# Fitting a nanobody to a HigA antidote protein

A tyrosine sits on one helix of our target, with a pair of glutamates on one side of it in the sequence and an arginine on the other. It offers a binder an aromatic ring surrounded by charge. The target is a HigA family addiction module antidote protein from Bacteroidales, and the binder is a nanobody. Every complex here is a computed model, and every binding outcome is a prediction drawn from such models, not a measurement.

Target sequence: MNELTAYIPTHPGAVIKEELEYRQISQKKFAELVSMPYSMLNEILNGKRPVSAEFALSVEAALGISADLLGRMQTRYNFTLARKDQKTLARLDAIRNICASLL

Starting nanobody: QVQLVESGGGLVQPGGSLRLSCVASGFTVRTYFANWFRQAPGKEREFVAGVRSNGGSTYYADSVKGRFTVSRDDAKNTVYLQMNSLKPEDTGVYYCKRLILEILAMLWGQGTQVTVSS

Folding the sequences together gives this model.
Amino acid sequence: MNELTAYIPTHPGAVIKEELEYRQISQKKFAELVSMPYSMLNEILNGKRPVSAEFALSVEAALGISADLLGRMQTRYNFTLARKDQKTLARLDAIRNICASLL
Amino acid sequence: QVQLVESGGGLVQPGGSLRLSCVASGFTVRTYFANWFRQAPGKEREFVAGVRSNGGSTYYADSVKGRFTVSRDDAKNTVYLQMNSLKPEDTGVYYCKRLILEILAMLWGQGTQVTVSS
Repeated sequence: MNELTAYIPTHPGAVIKEELEYRQISQKKFAELVSMPYSMLNEILNGKRPVSAEFALSVEAALGISADLLGRMQTRYNFTLARKDQKTLARLDAIRNICASLL
Repeated sequence: QVQLVESGGGLVQPGGSLRLSCVASGFTVRTYFANWFRQAPGKEREFVAGVRSNGGSTYYADSVKGRFTVSRDDAKNTVYLQMNSLKPEDTGVYYCKRLILEILAMLWGQGTQVTVSS
């Protein structure tokens, strides 16, 4: 019950994408406004590319969305996915085995 | 854990009013923004209205402007949608969606049915 959608990470690009949609600003127009290639913006808005600090500040300047919020969301998203990635988990287990005496 | 629960839906005649509530259960949480969506049978979920934390800016779909008012009461952990002058076209399941700062995630509620019919 308490494991509903709250445990699914939200990429900060989804917040920006939704904002553009109900302001009726096209992704192509927004890419022009922030001087970014359209394909790069599209990847960010679809969660395929991270929101950088510089881009987050540009979004804050343009749309008023807190850049700090976007940055915190990106960090949580990155760690949540990395902690579930099987290749990463295997590597961490190997590190734990080698470094057990350091703990 | 945080759950969102909508309430206040029901059957109402055209021209009537309803007030929907979206309560975050559990401990008090801070909401960055909250949006209302609706979904009629056989249609995609569509944006209805939204409210932001930064000074209470509100946004409305063209189809509801002047008839619906979104508001929030952070002390009660609740977001409201006041729906006036209801039309049959407003029929559908109404969902709230909130970005919750403590978990940095968007959550959906389970929905409340609104039916506008004579």

Residues are numbered sequentially along each chain, not by an antibody scheme. At the start, the binder's Asn35 and Phe47 meet that tyrosine, Tyr22, while its Lys97 and Arg52 form salt bridges with the target's Glu18 and Glu19, respectively. Hydrophobic residues in CDR3 lie against the target's Val15, Met73 and their neighbors. Each mutant is built on the best design so far and compared with it.

## 1. S57R/Y59K/K97R

With S57R/Y59K/K97R, the binder's predicted hold on the target tightens. In CDR3, Arg97 keeps the salt bridge to the target's Glu18 and now packs against it too. In CDR2, Lys59 rests on the target's Tyr22 and Arg23, which the old tyrosine hardly engaged, while Arg57 brings a like charge near Arg23. Closer packing may explain the gain, though no single substitution can be credited. All three carry forward.

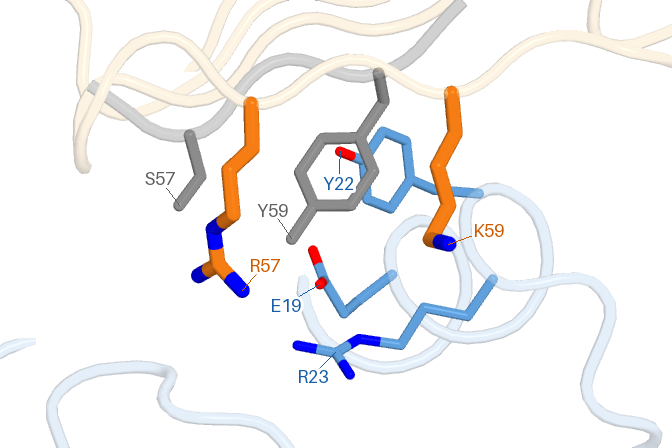
Y59K and S57R beside the target's Glu19, Tyr22 and Arg23, with old side chains in gray, new ones in orange and target residues in blue. In every panel, a dashed line is a polar contact in that particular model; the discussion ignores those that don't recur across predictions.

## 2. R52E/I103P

R52E/I103P is predicted to destabilize the complex severely, and no reliable pose emerges. The binder's Arg52 had paired with the target's Glu19, which a glutamate would likely repel. In CDR3, Ile103 had touched the target's Tyr7 and made a backbone hydrogen bond to Arg76, an arrangement that rigid proline could distort.

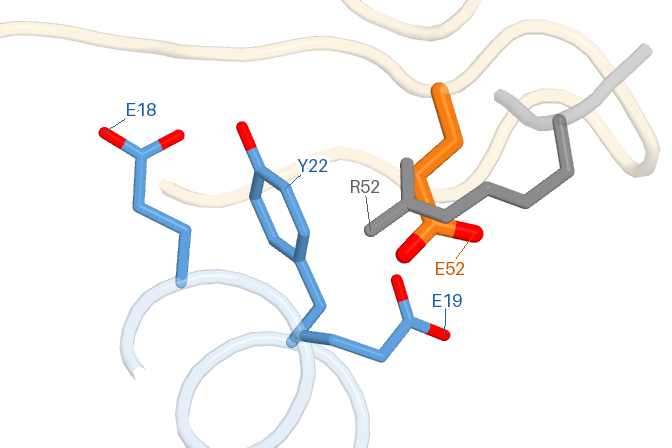
R52E with the target's Glu18, Glu19 and Tyr22.

## 3. G50I/L107F

Set against the best design so far, G50I/L107F shows far inferior predicted binding. The binder's Ile50 packs against the target's Tyr22, which glycine only grazed, and position 107 makes no lasting contact as either residue. Elsewhere, the binder's Asn35 and Phe37 lose the target's Glu18, and Lys59 loses Arg23. The added bulk in CDR2 may displace its neighbors.

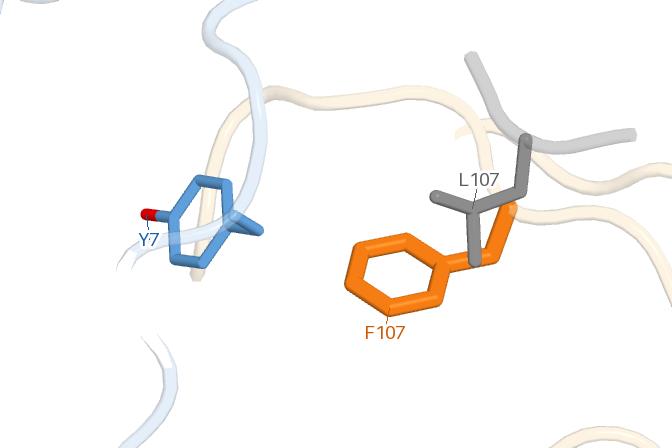
L107F with the target's Tyr7.

## 4. T58Y/R97D/L99T

The T58Y/R97D/L99T mutant is predicted to be a much weaker binder, and the model cannot place it with confidence. Aspartate puts a negative charge where the binder's Arg97 paired with the target's Glu18. Threonine is smaller and more polar than Leu99, which covered the target's Val15 and Met73. Either could be costly, while the old Thr58 was only a marginal contact.

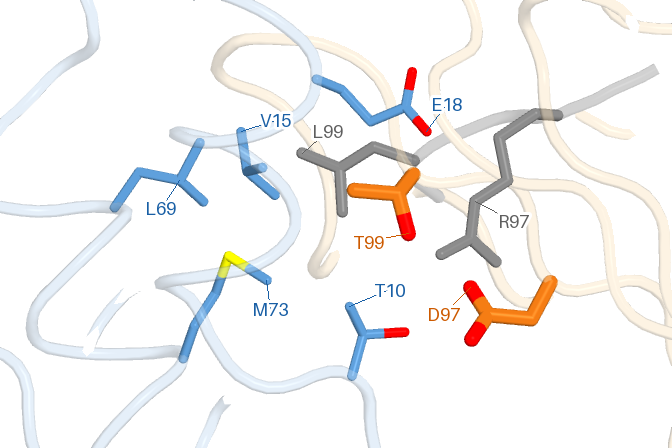
L99T and R97D with the target's Thr10, Val15, Glu18, Leu69 and Met73.

## 5. R52Y/K59W

Under R52Y/K59W, predicted affinity moves downward. The binder's Tyr52 hydrogen bonds to the target's Glu19, but a neutral hydroxyl probably cannot make up for a salt bridge. Trp59 merely brushes Glu19 and gives up the lysine's packing on the target's Tyr22 and Arg23. Some contacts with the target's Glu18 and Val15 also disappear.

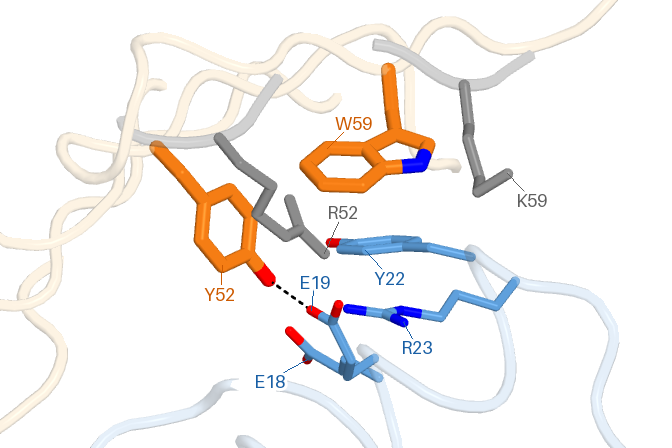
R52Y and K59W with the target's Glu18, Glu19, Tyr22 and Arg23.

## 6. K59Y/M106F

With K59Y/M106F, the modeled hold on the target tightens. The pose shifts, and the binder's restored Tyr59 now hydrogen bonds to the target's Glu19 and packs against Glu19 and Tyr22. In CDR3, Phe106 keeps methionine's contacts with the target's Thr10 and Val15, though not Ala14.

The binder's Arg52 trades its packing on Tyr22 for a hydrogen bond to the backbone of the target's Leu63, and Asn35 and Phe37 let go of Glu18. Tyr59 did little in the starting design, so its role seems to depend on its surroundings. Both substitutions carry forward.

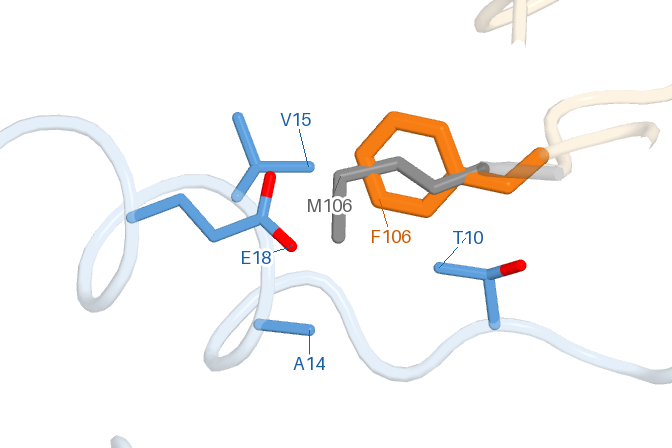
M106F with the target's Thr10, Ala14, Val15 and Glu18.

## 7. R97S/I103L

R97S/I103L strongly destabilizes the predicted complex. The binder's Ser97 is short and uncharged, and the salt bridge to the target's Glu18 vanishes. Leu103 still rests on the target's Tyr7 but lacks the backbone hydrogen bond to Arg76. The missing charge pair is the likelier cause, although the two changes are not separated.

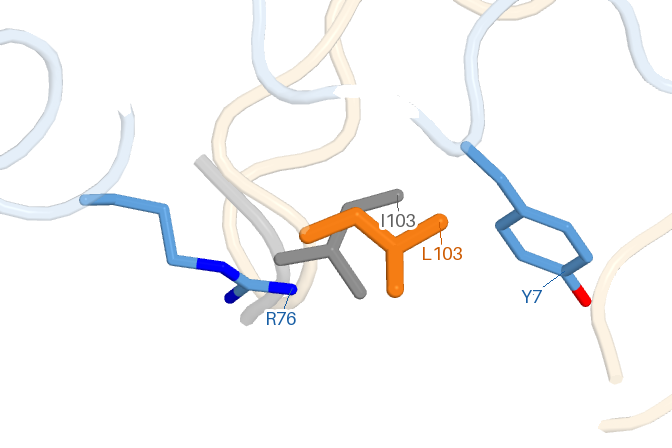
I103L with the target's Tyr7 and Arg76.

## 8. R57Y/Y59L

Compared with the best design so far, R57Y/Y59L has inferior computed binding. The binder's Tyr57 removes a like charge near the target's Arg23, but also most of the packing there. Leu59 has no hydroxyl to offer the target's Glu19 and only skims Tyr22. Any relief from repulsion appears too small to pay for the lost contacts.

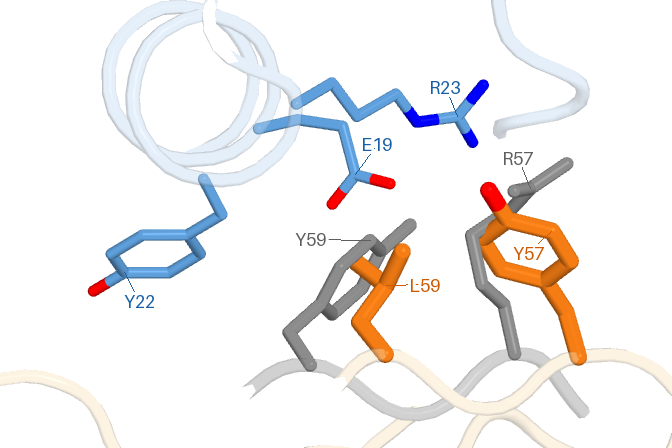
Y59L and R57Y with the target's Glu19, Tyr22 and Arg23.

## 9. R57W/Y59I

The R57W/Y59I mutant is expected to be a far weaker binder. Its Ile59 packs against the target's Tyr22 but cannot hydrogen bond to Glu19, and its Trp57 leaves the target's Arg23 for a glancing touch on Glu19. Hydrophobic bulk again seems a poor match for this charged patch, though the contacts do not explain why this drop is larger.

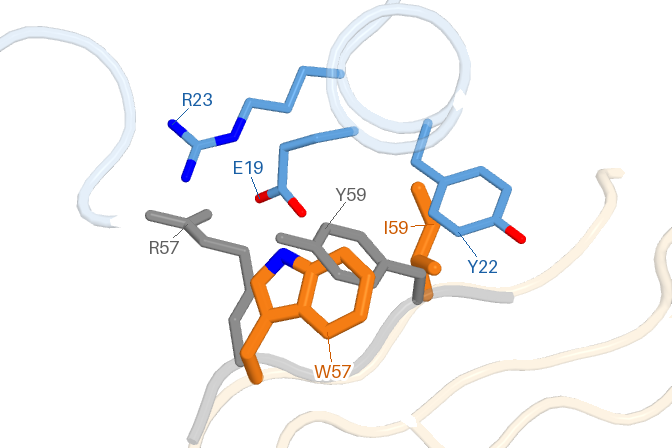
Y59I and R57W with the target's Glu19, Tyr22 and Arg23.

## 10. Y32W/N35Q/L104Y

Under Y32W/N35Q/L104Y, predicted affinity falls steeply. In CDR1, Trp32 stays on the target's Leu69 but loses the hydrogen bond to the Ser66 backbone, and Gln35 bonds to the target's Glu18 in place of Tyr22. In CDR3, Tyr104 adds Leu69 to the leucine's contacts. Meanwhile CDR2 loses its links to the target's Glu19 through Tyr59, to Arg23 through Arg57 and to Leu63 through Arg52. The larger side chains may be pushing the binder out of position.

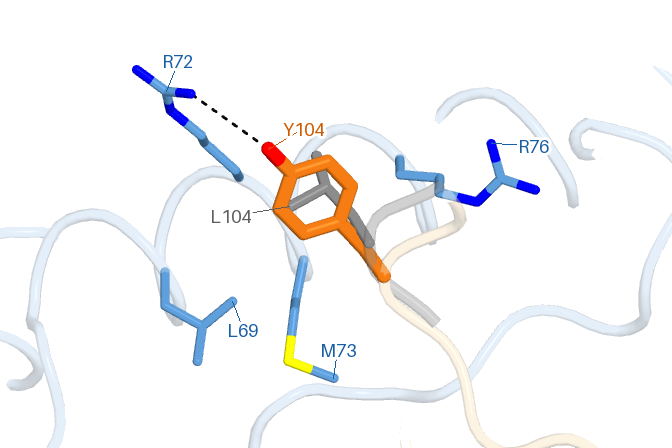
L104Y with the target's Leu69, Arg72, Met73 and Arg76.

## 11. Y32F/F33S/L101V

With Y32F/F33S/L101V, the predicted hold on the target is essentially unchanged. The binder's Phe32 gives up the hydrogen bond to the target's Ser66 but packs against Ile65 as well as Leu69. Its Phe33 and Leu101 were only light contacts in this pose, which may be why smaller residues are tolerated. The Ser66 bond looks replaceable, but the best design so far stays as it is.

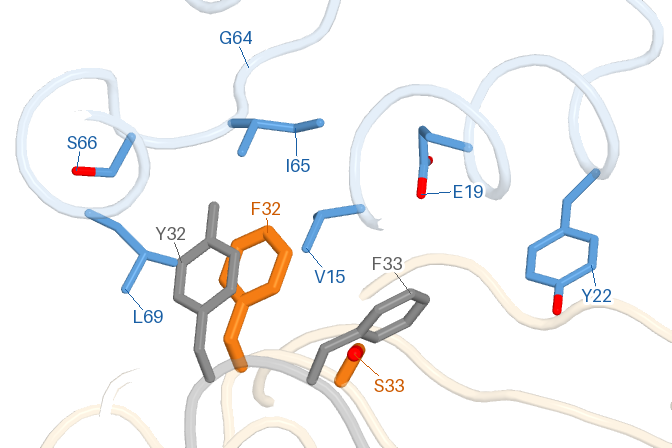
Y32F and F33S with target residues including Val15, Glu19, Ile65, Ser66 and Leu69.

## 12. R30S/R97K/F106M

R30S/R97K/F106M is predicted to destabilize the complex. The binder's position 30 has no persistent contact before or after. Lys97 keeps the salt bridge to the target's Glu18, and Met106 keeps the target's Thr10 and Val15 while adding Glu18. The contacts do not account for the loss, but it is consistent with a preference for Arg97, Phe106 or both.

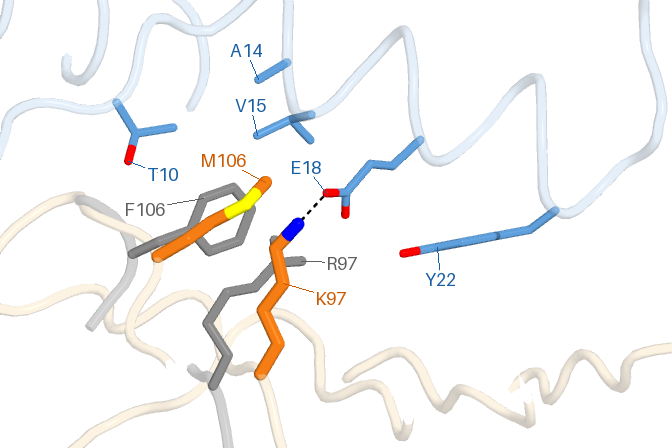
F106M and R97K with the target's Thr10, Ala14, Val15, Glu18 and Tyr22.

## 13. R52M/L104I

Measured against the best design so far, R52M/L104I has far inferior predicted binding and no dependable pose. Methionine cannot reproduce the binder's Arg52 salt bridge to the target's Glu19, or its hydrogen bonds to the backbone of Leu63 and Gly64. Isoleucine branches closer to the backbone than the binder's Leu104, and may also fit less well against the target's Arg72, Met73 and Arg76.

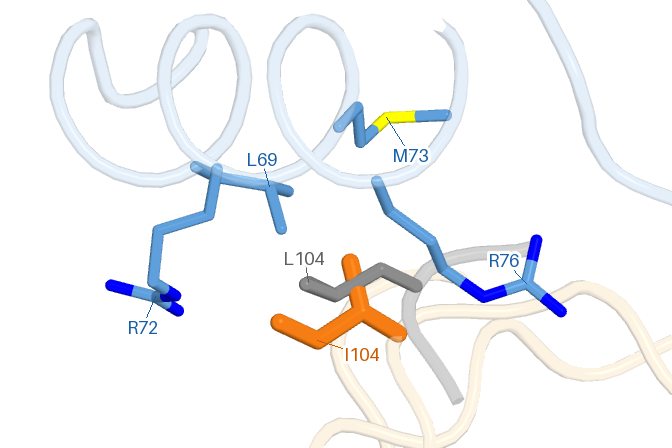
L104I with the target's Leu69, Arg72, Met73 and Arg76.

## 14. R52W/Y59N/F106S

The R52W/Y59N/F106S mutant is modeled as a much weaker binder, with an uncertain placement on the target. The binder loses the charge that Arg52 offered the target's Glu19, the Tyr59 ring that lay on Tyr22, and the Phe106 ring that covered Val15. Any of these losses could contribute.

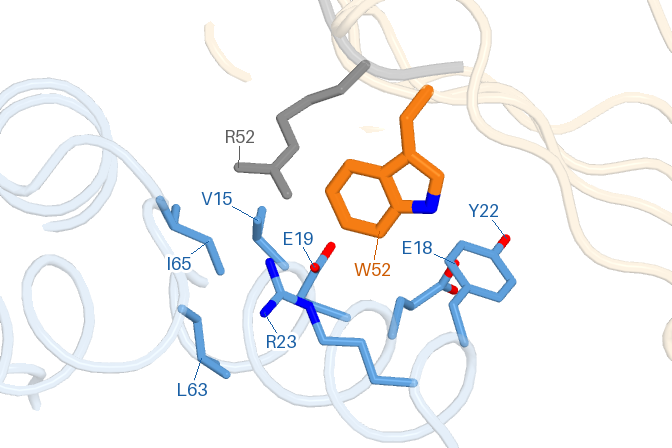
R52W with target residues including Glu18, Glu19, Tyr22, Arg23 and Leu63.

## 15. N35V/G55D

Under N35V/G55D, predicted affinity moves upward. The binder's Val35 packs against the target's Tyr22, replacing the asparagine's hydrogen bond. Asp55 in CDR2, like the glycine before it, makes no regular contact, while the binder's framework Asp62 gains a hydrogen bond to the target's Gln24. A compact nonpolar group may suit the tyrosine ring, although an indirect effect of Asp55 remains possible. Both substitutions carry forward.

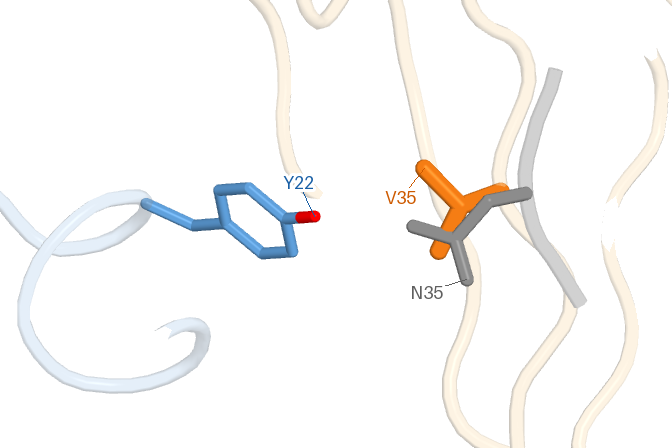
N35V with the target's Tyr22.

## 16. L104Y/A105H

With L104Y/A105H, the computed hold on the target loosens. The binder's Tyr104 again adds the target's Leu69 to its contacts. His105 reaches much further than alanine, touching the target's Thr5 and Pro9 and hydrogen bonding to Thr10. However, the binder's Phe106 loses its own backbone hydrogen bond to Thr10, so the new contacts may come at the expense of a better-placed one.

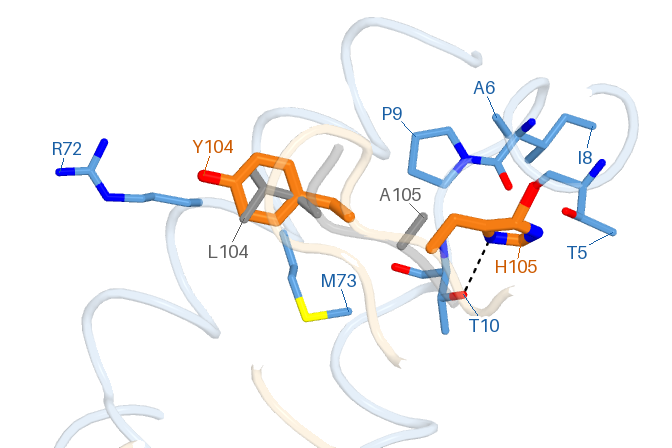
L104Y and A105H with target residues including Thr5, Pro9, Thr10, Arg72 and Met73.

## 17. R52W/F106P

R52W/F106P is predicted to destabilize the complex greatly, leaving no trustworthy pose. Tryptophan again removes the binder's salt bridge to the target's Glu19. Proline lacks both a backbone NH and an aromatic ring, so it probably disrupts the hydrogen bond and packing that the binder's Phe106 made at the target's Thr10 and Val15.

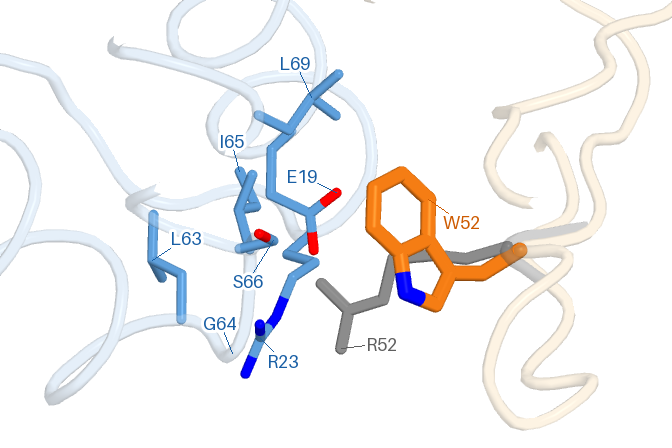
R52W, with the mutant laid onto the earlier design's pose, beside target residues including Glu19, Arg23, Leu63 and Gly64.

## What this target wants

The best design overall is mutant 15, which differs from the start by N35V/G55D/S57R/K97R/M106F. Its predicted binding is far better than the starting nanobody's, and its interface is modeled with confidence.

Final nanobody: QVQLVESGGGLVQPGGSLRLSCVASGFTVRTYFAVWFRQAPGKEREFVAGVRSNDGRTYYADSVKGRFTVSRDDAKNTVYLQMNSLKPEDTGVYYCRRLILEILAFLWGQGTQVTVSS

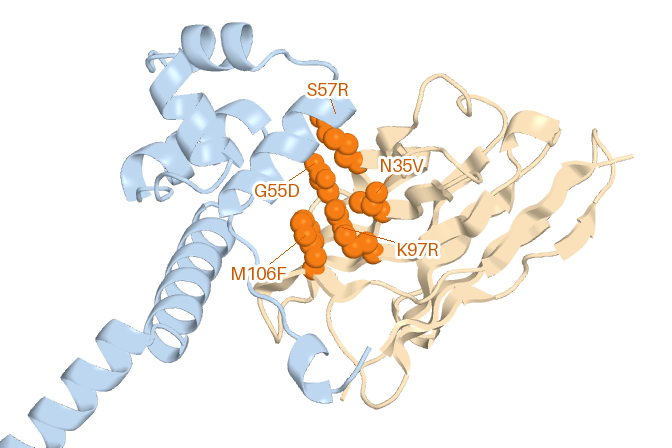
The whole final complex, with the target in pale blue, the binder in pale orange and side chains that differ from the start as orange spheres.

The predictions favor a positive charge for each of the target's central glutamates: Arg52 for Glu19 and Arg97 for Glu18. Every mutant that removes either charge fares worse, though always alongside other substitutions. Around the target's Tyr22, they favor a compact Val35, the framework's Phe47 and a Tyr59 that can also hydrogen bond to Glu19. The binder's Arg57 is accommodated against the target's Arg23 despite the like charge.

In CDR3, the favored side chains are hydrophobic: Leu99 on the target's Met73, Ile103 on Tyr7, Leu104 against Arg72, Met73 and Arg76, and Phe106 on Thr10 and Val15, with its backbone bond to Thr10 intact. The binder's positions 33 and 101 appear more forgiving, and position 32 accepts phenylalanine in their company.

The models argue against acidic or neutral residues at binder positions 52 and 97, aliphatic residues or tryptophan at 59, prolines at 103 or 106, and added bulk at 50, 104 or 105. Several mutants gain a contact while their predicted binding falls, so a new contact is best judged together with whatever it displaces.